# Editing a minibinder against an Aurunvirus virion structural protein

The site on this Aurunvirus virion structural protein posed a mixed chemical problem. Its strands offered exposed backbone groups, which call for well-placed hydrogen-bond partners, beside leucines and aromatic rings, with polar and charged residues nearby. A binder had to meet all of these from a single fold, here a 77-residue minibinder with three helices.

Target sequence: MSIYPVNKFKSSIHPAISISASSPTVIWDDAEVDGVNSYGLVTSLICSNKTSTPRKYSLILEKNTTSGTNSAFLLYEVTIPANTAFEVIQGNKFVLKDGDRLKAYSDAVAGTTAGVVDVTISYVVHIPPSA

Starting binder sequence: GSYSAGSFNFLRELRELAREAGLDVDMNDFLDFLVEKNAELRARLGTPEAVQEFKRENEAEIVREFLRRVRRRRRRQ

Computed backbone of the complex, before any changes:
């Protein structure tokens, strides 16, 4: 690739994330994070509740291991107040490696199936120099 | 209130407890710990619902378990 490391500043917007715990929205999976020394540094993760009632949201980290895919909730059914946004990253560096994915879902407004929480993630992809 | 029942936020809890302890933590280590801990709880408690309830009830203690590992590593260095 190059004799210098590369840092790329990226963001993605995921409007109306999944309301299904069994099929959550993938909010981070970056193909340029490839190999043991590449990583994604998450700098901001904002979850917005566009409705007039509180919403619960959940964030899942998924890692690939030699024995298969393992996961854990980082946030589980955390309340976002009505008409408000919640910043998940507040000073902690949040590092993702090759094989990691972030997934998210929320509850729904009663009587609907439409997603009502938007997620914006901002991050830096670090690509190490070629040997 | 009732809308906060049964919830947990390990990122917030880590930030608060690490700051109180004056510890600088490696987030990679913490994320690996959480995945490992989830697998251990799944094996012991048997259902996803039991795991999430345990995490809700023991959020701070789970993070303290991680921070004890960080302290042991600092003493060896």
């Amino acid at each position: 690739m190059s004799i210098y490391p590369v840092n790329k500043f990226k963001s993605s917007i995921h409007p109306a994330i999944s309301i299904s715990a069994s099929s959550p929205t993938v909010i981070w999976d970056d193909a340029e994070v490839d190999g043991v020394n590449s990583y994604g540094l998450v700098t901001s993760l904002i979850c917005s509740n566009k409705t007039s009632t509180p919403r619960k949201y959940s964030l899942i980290l998924e890692k690939n291991t030699t024995s298969g895919t393992n996961s854990a909730f980082l946030l589980y059914e955390v309340t976002i107040p009505a008409n408000t946004a919640f910043e998940v990253i507040q000073g902690n560096k949040f590092v993702l490696k090759d094989g990691d994915r972030l997934k998210a879902y929320s509850d729904a407004v009663a009587g609907t199936t439409a997603g009502v929480v938007d997620v914006t993630i901002s991050y830096v992809v670090h690509i190490p120099p070629s040997a | 209130g009732s809308y906060s029942a049964g919830s947990f936020n390990f990122l917030r809890e880590l930030r608060e407890l690490a700051r109180e302890a004056g510890l600088d933590v490696d987030m990679n280590d913490f994320l690996d710990f959480l995945v490992e801990k989830n697998a251990e709880l799944r094996a012991r408690l048997g259902t996803p619902e039991a795991v999430q309830e345990f995490k809700r009830e023991n959020e701070a203690e789970i993070v303290r378990e991680f921070l004890r590992r960080v302290r042991r590593r600092r003493r060896r260095q």

All structures were modelled, and every binding effect should be read as a prediction.

In the starting model, binder Phe8 and Phe10 formed backbone-to-backbone hydrogen bonds with target Tyr76 and Leu74, respectively. Helix 1 reached toward target Leu75, Gln90 and Phe94, helix 2 lay across Leu61, Lys63 and Phe94, and helix 3 met Phe73 and Tyr76. Each candidate was built on the parent sequence, the best design up to that point, and compared with it. Edits were carried forward only where stated.

## F10H + M27R

F10H + M27R was likely a large setback. No reliable bound arrangement emerged. In the parent, binder Phe10 had bonded to the backbone of target Leu74, and Met27 had rested on target Asn92, Lys93 and Phe94. Arginine may be ill suited beside that lysine and nonpolar ring, although the more polar histidine could also have been responsible.

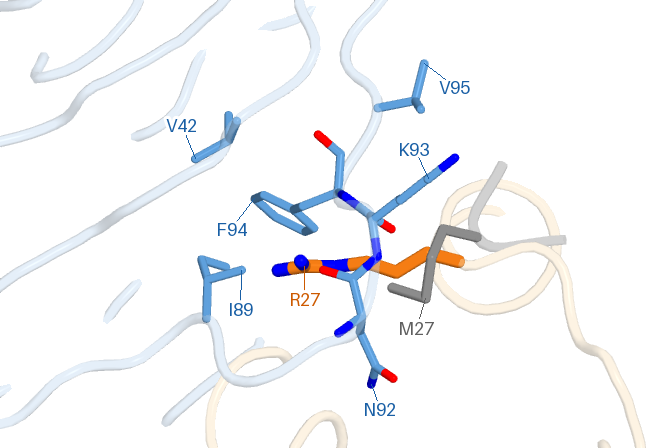
M27R overlaid on the parent's pose near target Asn92, Lys93 and Phe94, with the old side chain gray, the new one orange and target residues blue. Throughout, dashed lines are the polar contacts of just the one model drawn; only those that persist from model to model count as bonds in the text.

## S4E + Q52L + R73A + R76A

The S4E + Q52L + R73A + R76A variant was predicted to bind more tightly than the parent sequence. Binder Leu52 lay against target Phe73 and Tyr76, as glutamine had, plausibly giving those rings a better nonpolar partner. The other edited positions had no persistent target contact before or after, but the gain could not be assigned to one edit. All four were carried forward.

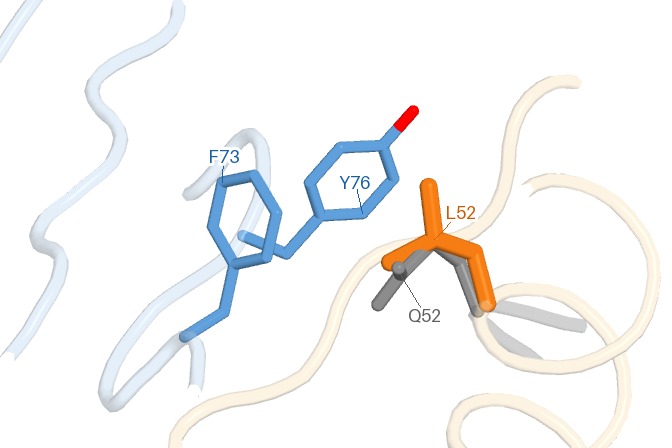
Q52L beside target Phe73 and Tyr76.

## F8I + R12A

With F8I + R12A, the binder underperformed the parent in the prediction. Binder Ile8 kept the backbone bond and packing with target Tyr76 but lacked phenylalanine's contact with Phe73. Position 12 stayed off the interface, while binder Leu11 lost target Leu75 and Arg15 lost Asn92. Reduced packing may explain the decline.

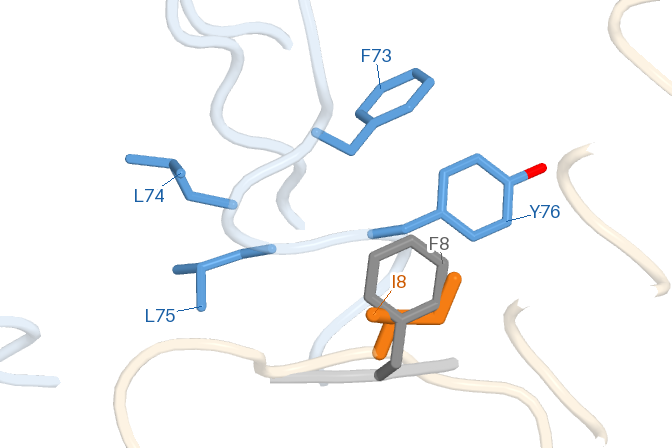
F8I with target Phe73, Leu74, Leu75 and Tyr76.

## F8I + E53R

F8I + E53R was probably a setback. Binder position 53 engaged the target with neither side chain, and the contacts with target Phe73, Leu75 and Asn92 disappeared again. The repetition suggested that the smaller isoleucine was costly in this parent, though it was never tested alone.

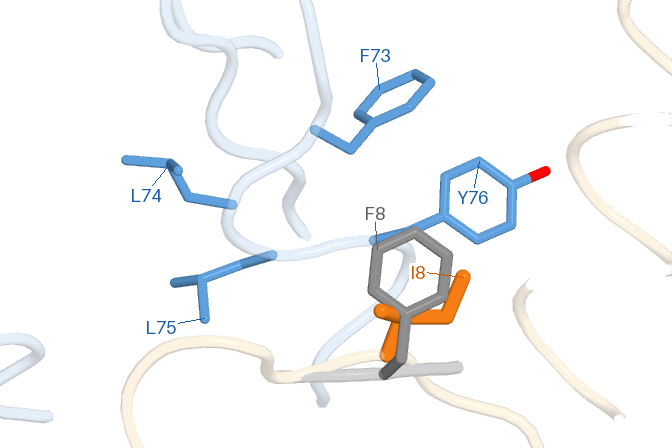
F8I alongside the target strand from Phe73 to Tyr76.

## S7H + N9L + L31I + L34A

The S7H + N9L + L31I + L34A variant was expected to bind far less tightly than the parent. The model could not place it convincingly. Binder Ser7 had contacted target Glu77, Asn9 had met Leu75, and Leu34 had grazed Ala72 and Leu74. Binder Leu31 had nestled among target Leu61, Leu74 and Phe94, where isoleucine's branching near the backbone might fit poorly. Any of the edits could have contributed.

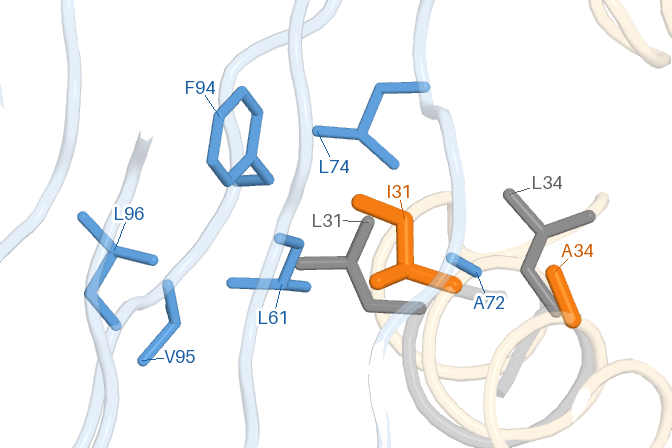
L31I and L34A near target Leu61, Ala72, Leu74 and Phe94.

## K55M

On assessment, K55M was predicted to outperform the parent. Binder Lys55 had only brushed target Ala72 and Phe73, and methionine made no lasting contact. Elsewhere, binder Leu34 gained packing on target Ala72 and Val35 on Ser71, while Arg15 lost Asn92. The benefit seemed indirect: removing a charge near a nonpolar surface may have helped helix 2 settle. K55M was carried forward.

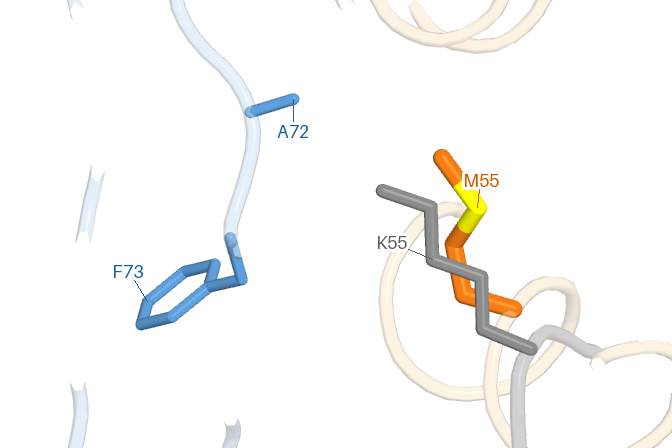
K55M near target Ala72 and Phe73.

## D24A

D24A was likely a wash. Neither aspartate nor alanine at this binder loop position engaged the target, so the acidic side chain appeared dispensable.

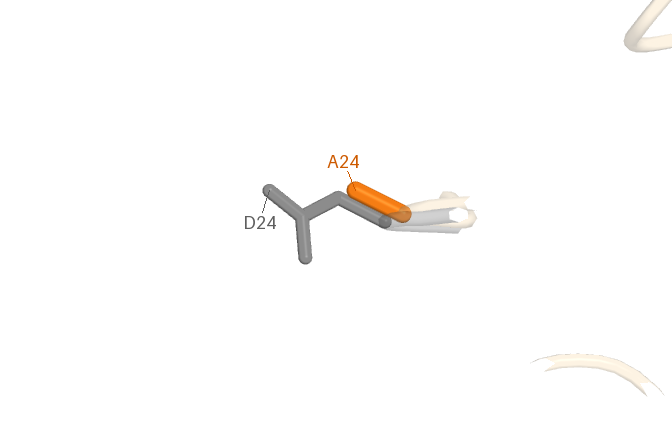
D24A, with no target residue close enough to draw.

## R15T

The R15T variant had about the same predicted affinity as the parent. Binder Arg15 had lain against target Gln90 and hydrogen-bonded to its backbone, whereas the shorter threonine hardly reached it. This polar contact with a target loop apparently contributed little.

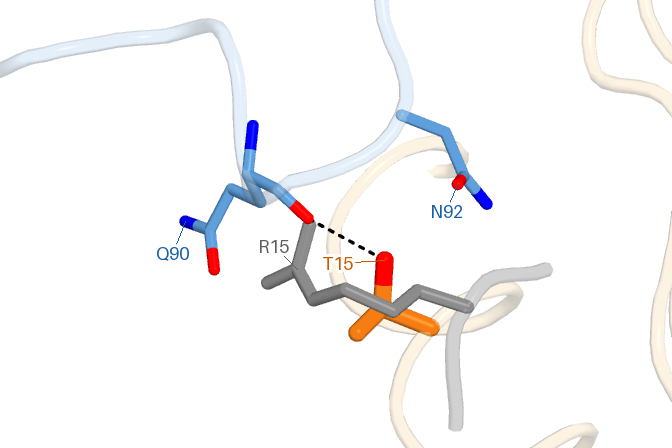
R15T near target Gln90 and Asn92.

## L11K + E36K

With L11K + E36K, the modelled binder fell far short of the parent. Binder Leu11 had packed against target Leu75; lysine instead lay on Phe94 and bonded to the Asn92 backbone. Position 36 remained out of contact. Binder Arg56 gained a hydrogen bond and packing with target Tyr76, but Val35 and Asn38 lost their respective packing and hydrogen bond with Ser71. A charge in nonpolar surroundings may have cost more than the new bonds returned, though E36K was not excluded.

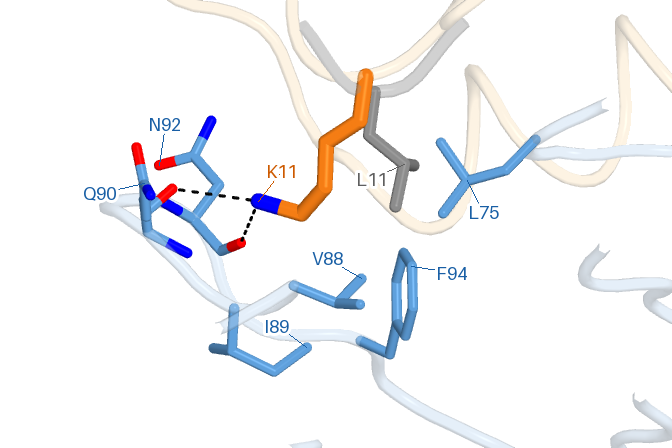
L11K among target Leu75, Val88, Asn92 and Phe94.

## F8I + R56I

F8I + R56I was likely an improvement. Binder Arg56 had made no stable contact, whereas Ile56 packed against target Tyr76. Ile8 retained its interactions with Tyr76 and again gave up Phe73; binder Leu11 lost target Leu75, and Arg15 loosened from Gln90. Given the earlier F8I results, nonpolar cover of the tyrosine by Ile56 was the likelier source of the gain, although the parent had also changed since then. Both edits were carried forward.

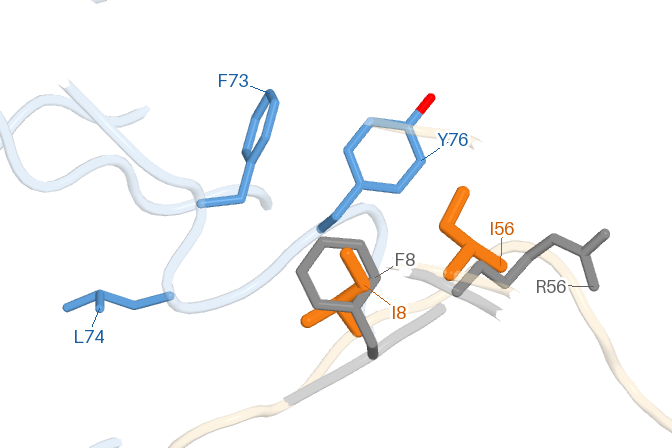
F8I and R56I with target Phe73, Leu74 and Tyr76.

## I8V + L11F + L31F + L52N

The I8V + L11F + L31F + L52N variant was predicted to bind less tightly than the parent. Binder Leu11 had made only glancing contacts, while Phe11 packed against target Leu59, Leu74, Leu75, Val88 and Phe94. Binder Val8 and Phe31 kept their predecessors' partners. However, binder Asn52 retained only target Phe73, losing Tyr76, and Val35 lost Ser71. A short polar residue beside the rings, or crowding from the phenylalanines, may have outweighed the added packing.

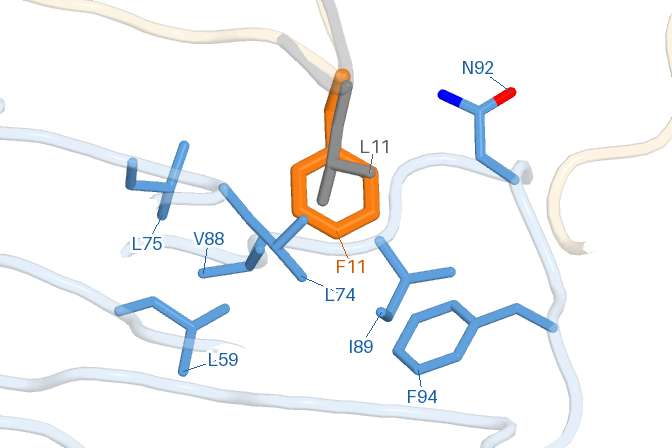
L11F among target Leu59, Leu74, Leu75, Val88 and Phe94.

## I8V + L11D + L34K + V35T

Assessed together, I8V + L11D + L34K + V35T greatly underperformed the parent in the prediction. No dependable complex was obtained. Binder Ile8 had contacted target Tyr76, Leu11 had skirted Leu74, Val88 and Asn92, Leu34 had covered Ala72, and Val35 had met Leu61, Lys63, Asn70 and Ser71. Placing charges and a hydroxyl on this nonpolar binder face plausibly made it costly to bury.

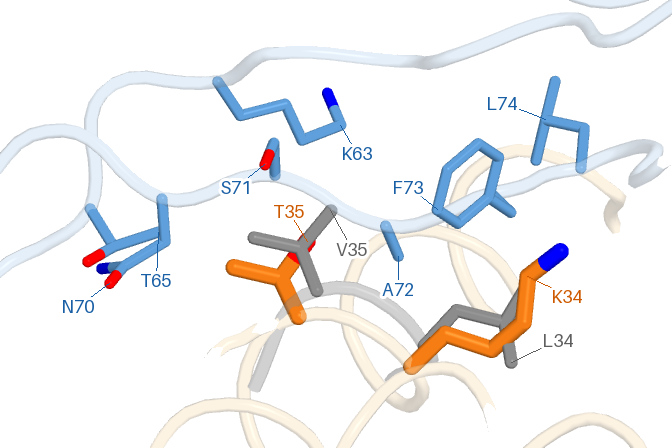
V35T and L34K overlaid on the parent's pose near target Lys63, Asn70, Ser71 and Ala72.

## R15Q + D32N

R15Q + D32N probably made little difference. Binder Arg15 had bonded to target Gln90 and leaned on Asn92; glutamine packed against Gln90 and bonded to its backbone. The salt bridge from binder Asp32 to target Lys63 became a hydrogen bond from asparagine. Neutral polar groups thus seemed adequate at both positions.

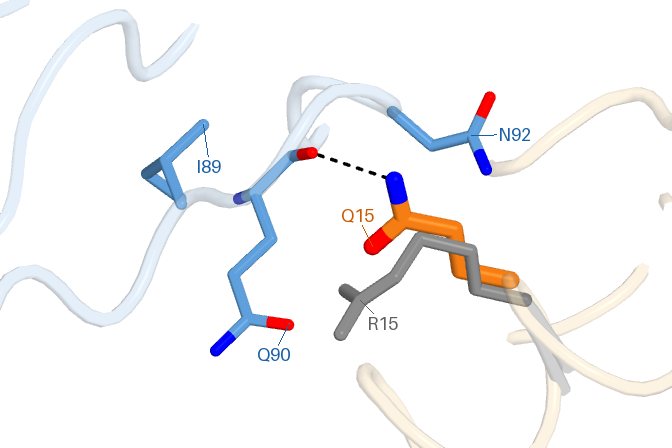
R15Q near target Ile89, Gln90 and Asn92.

## I8M + L34I + V35A + I56V

The I8M + L34I + V35A + I56V variant was expected to bind more weakly than the parent. Binder Met8 added contact with target Phe73, and both it and Val56 still met Tyr76. Binder Ile34, however, only skimmed target Ala72 and its neighbours, Ala35 kept just Lys63, and Asn38 lost Ser71. Thinner packing along helix 2 may have outweighed new contacts in helix 1.

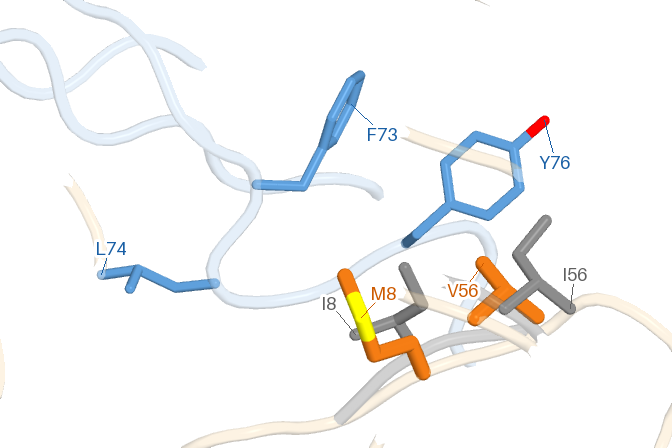
I8M and I56V with target Phe73, Leu74 and Tyr76.

## A18S

With A18S, the binder was predicted to perform like the parent. This helix 1 position had no sustained target contact in either form, and the added hydroxyl appeared to be tolerated.

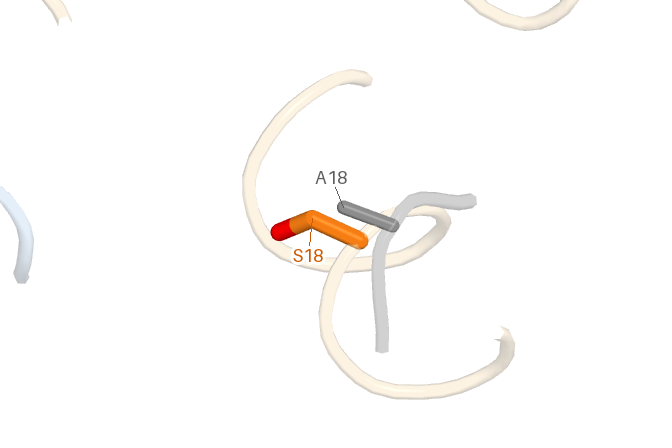
A18S, with no target residue within drawing range.

## Y3S + T47S

Y3S + T47S was likely neutral. Both binder loop positions stayed clear of the target before and after, consistent with the tyrosine ring and threonine methyl adding little.

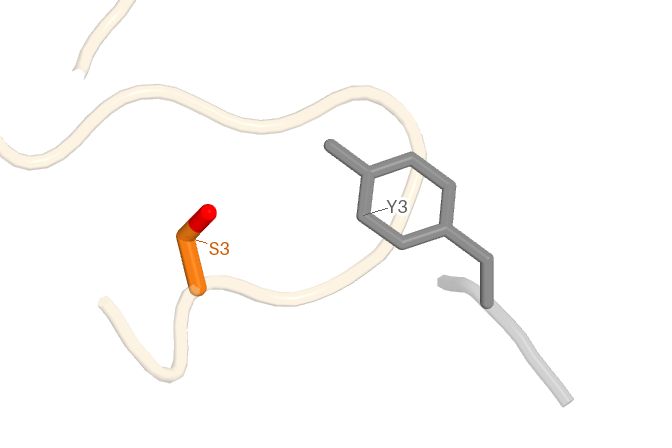
Y3S, with the old binder overlaid on the new pose and no target residue near enough to draw.

## N9W

The N9W variant was predicted to bind far less tightly than the parent. It yielded no trustworthy binding geometry. Binder Asn9 had rested on target Leu75, between the two residues that paired with the target backbone. Tryptophan may have been too bulky there, or asparagine may have supported the loop's shape. The latter reading would also fit the earlier candidate containing N9L.

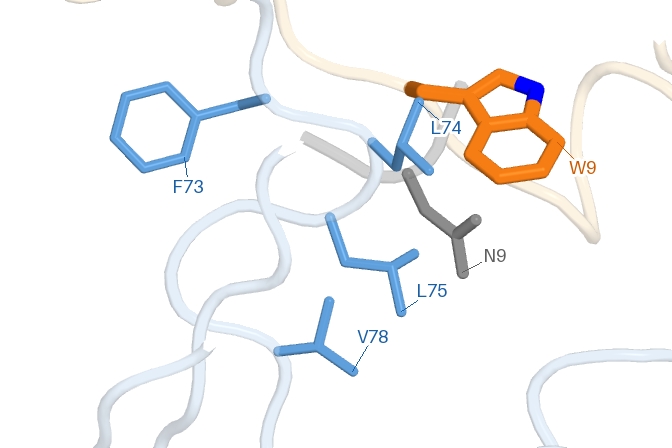
N9W near target Phe73, Leu74, Leu75 and Val78.

## R75E

On assessment, R75E matched the parent in predicted binding. Binder position 75, late in helix 3, made no regular target contact with either charge. Binder Arg15 gained packing on target Gln90 without evident benefit.

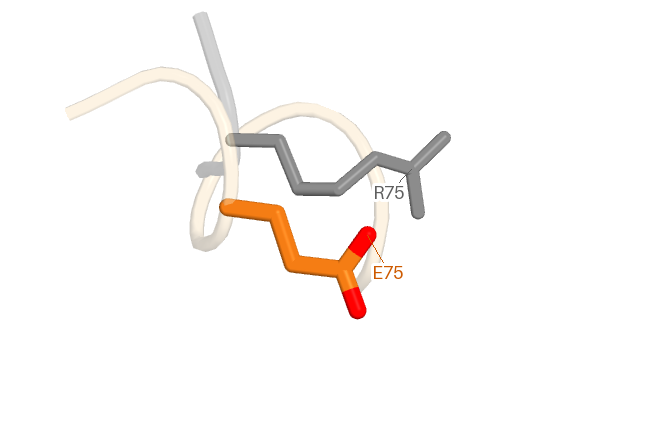
R75E, with no target residue close enough to show.

## F10Y + R12A + E13W + I56R

F10Y + R12A + E13W + I56R was likely a major setback. Binder Tyr10 preserved the backbone bond to target Leu74, positions 12 and 13 remained uninvolved, and Asn28 gained contact with target Lys97. Restoring binder Arg56 removed that position's packing on target Tyr76 while Ile8 remained. This fitted a role for Ile56, but the contacts alone did not clearly explain so large a decline.

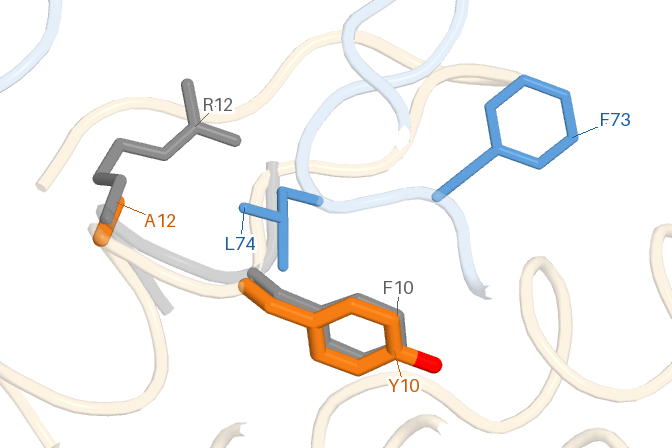
F10Y and R12A near target Phe73 and Leu74.

## The resulting design and the target's preferences

The best design carried S4E + F8I + Q52L + K55M + R56I + R73A + R76A. It was predicted to bind far better than the starting design, and its interface was modelled with confidence.

Final binder sequence: GSYEAGSINFLRELRELAREAGLDVDMNDFLDFLVEKNAELRARLGTPEAVLEFMIENEAEIVREFLRRVRRARRAQ

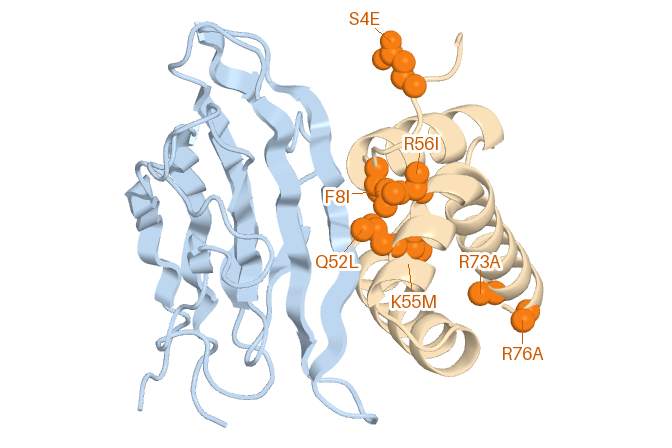
The final complex, with the target pale blue, the binder pale orange and side chains that differ from the start as orange spheres.

The predictions favored backbone pairing supported by nonpolar packing. Binder positions 8 and 10 bonded to the strand at target Tyr76 and Leu74, with asparagine retained between them. Leu52 covered target Phe73 and Tyr76, Ile56 added packing on Tyr76, and methionine was preferred to lysine at 55. Along helix 2, binder Met27 and Leu31 met target Phe94, Leu31 also reached Leu61 and Leu74, and Leu34 and Val35 covered the region around Ser71 and Ala72. Neutral residues appeared sufficient at binder positions 15 and 32, and several outlying positions tolerated change.

The predictions most directly disfavored tryptophan at binder position 9. Less certainly, because the edits came in groups, they argued against charges at 11, 27, 34 and 56, more polar side chains at 10 and 52, and a smaller or more polar residue at 35.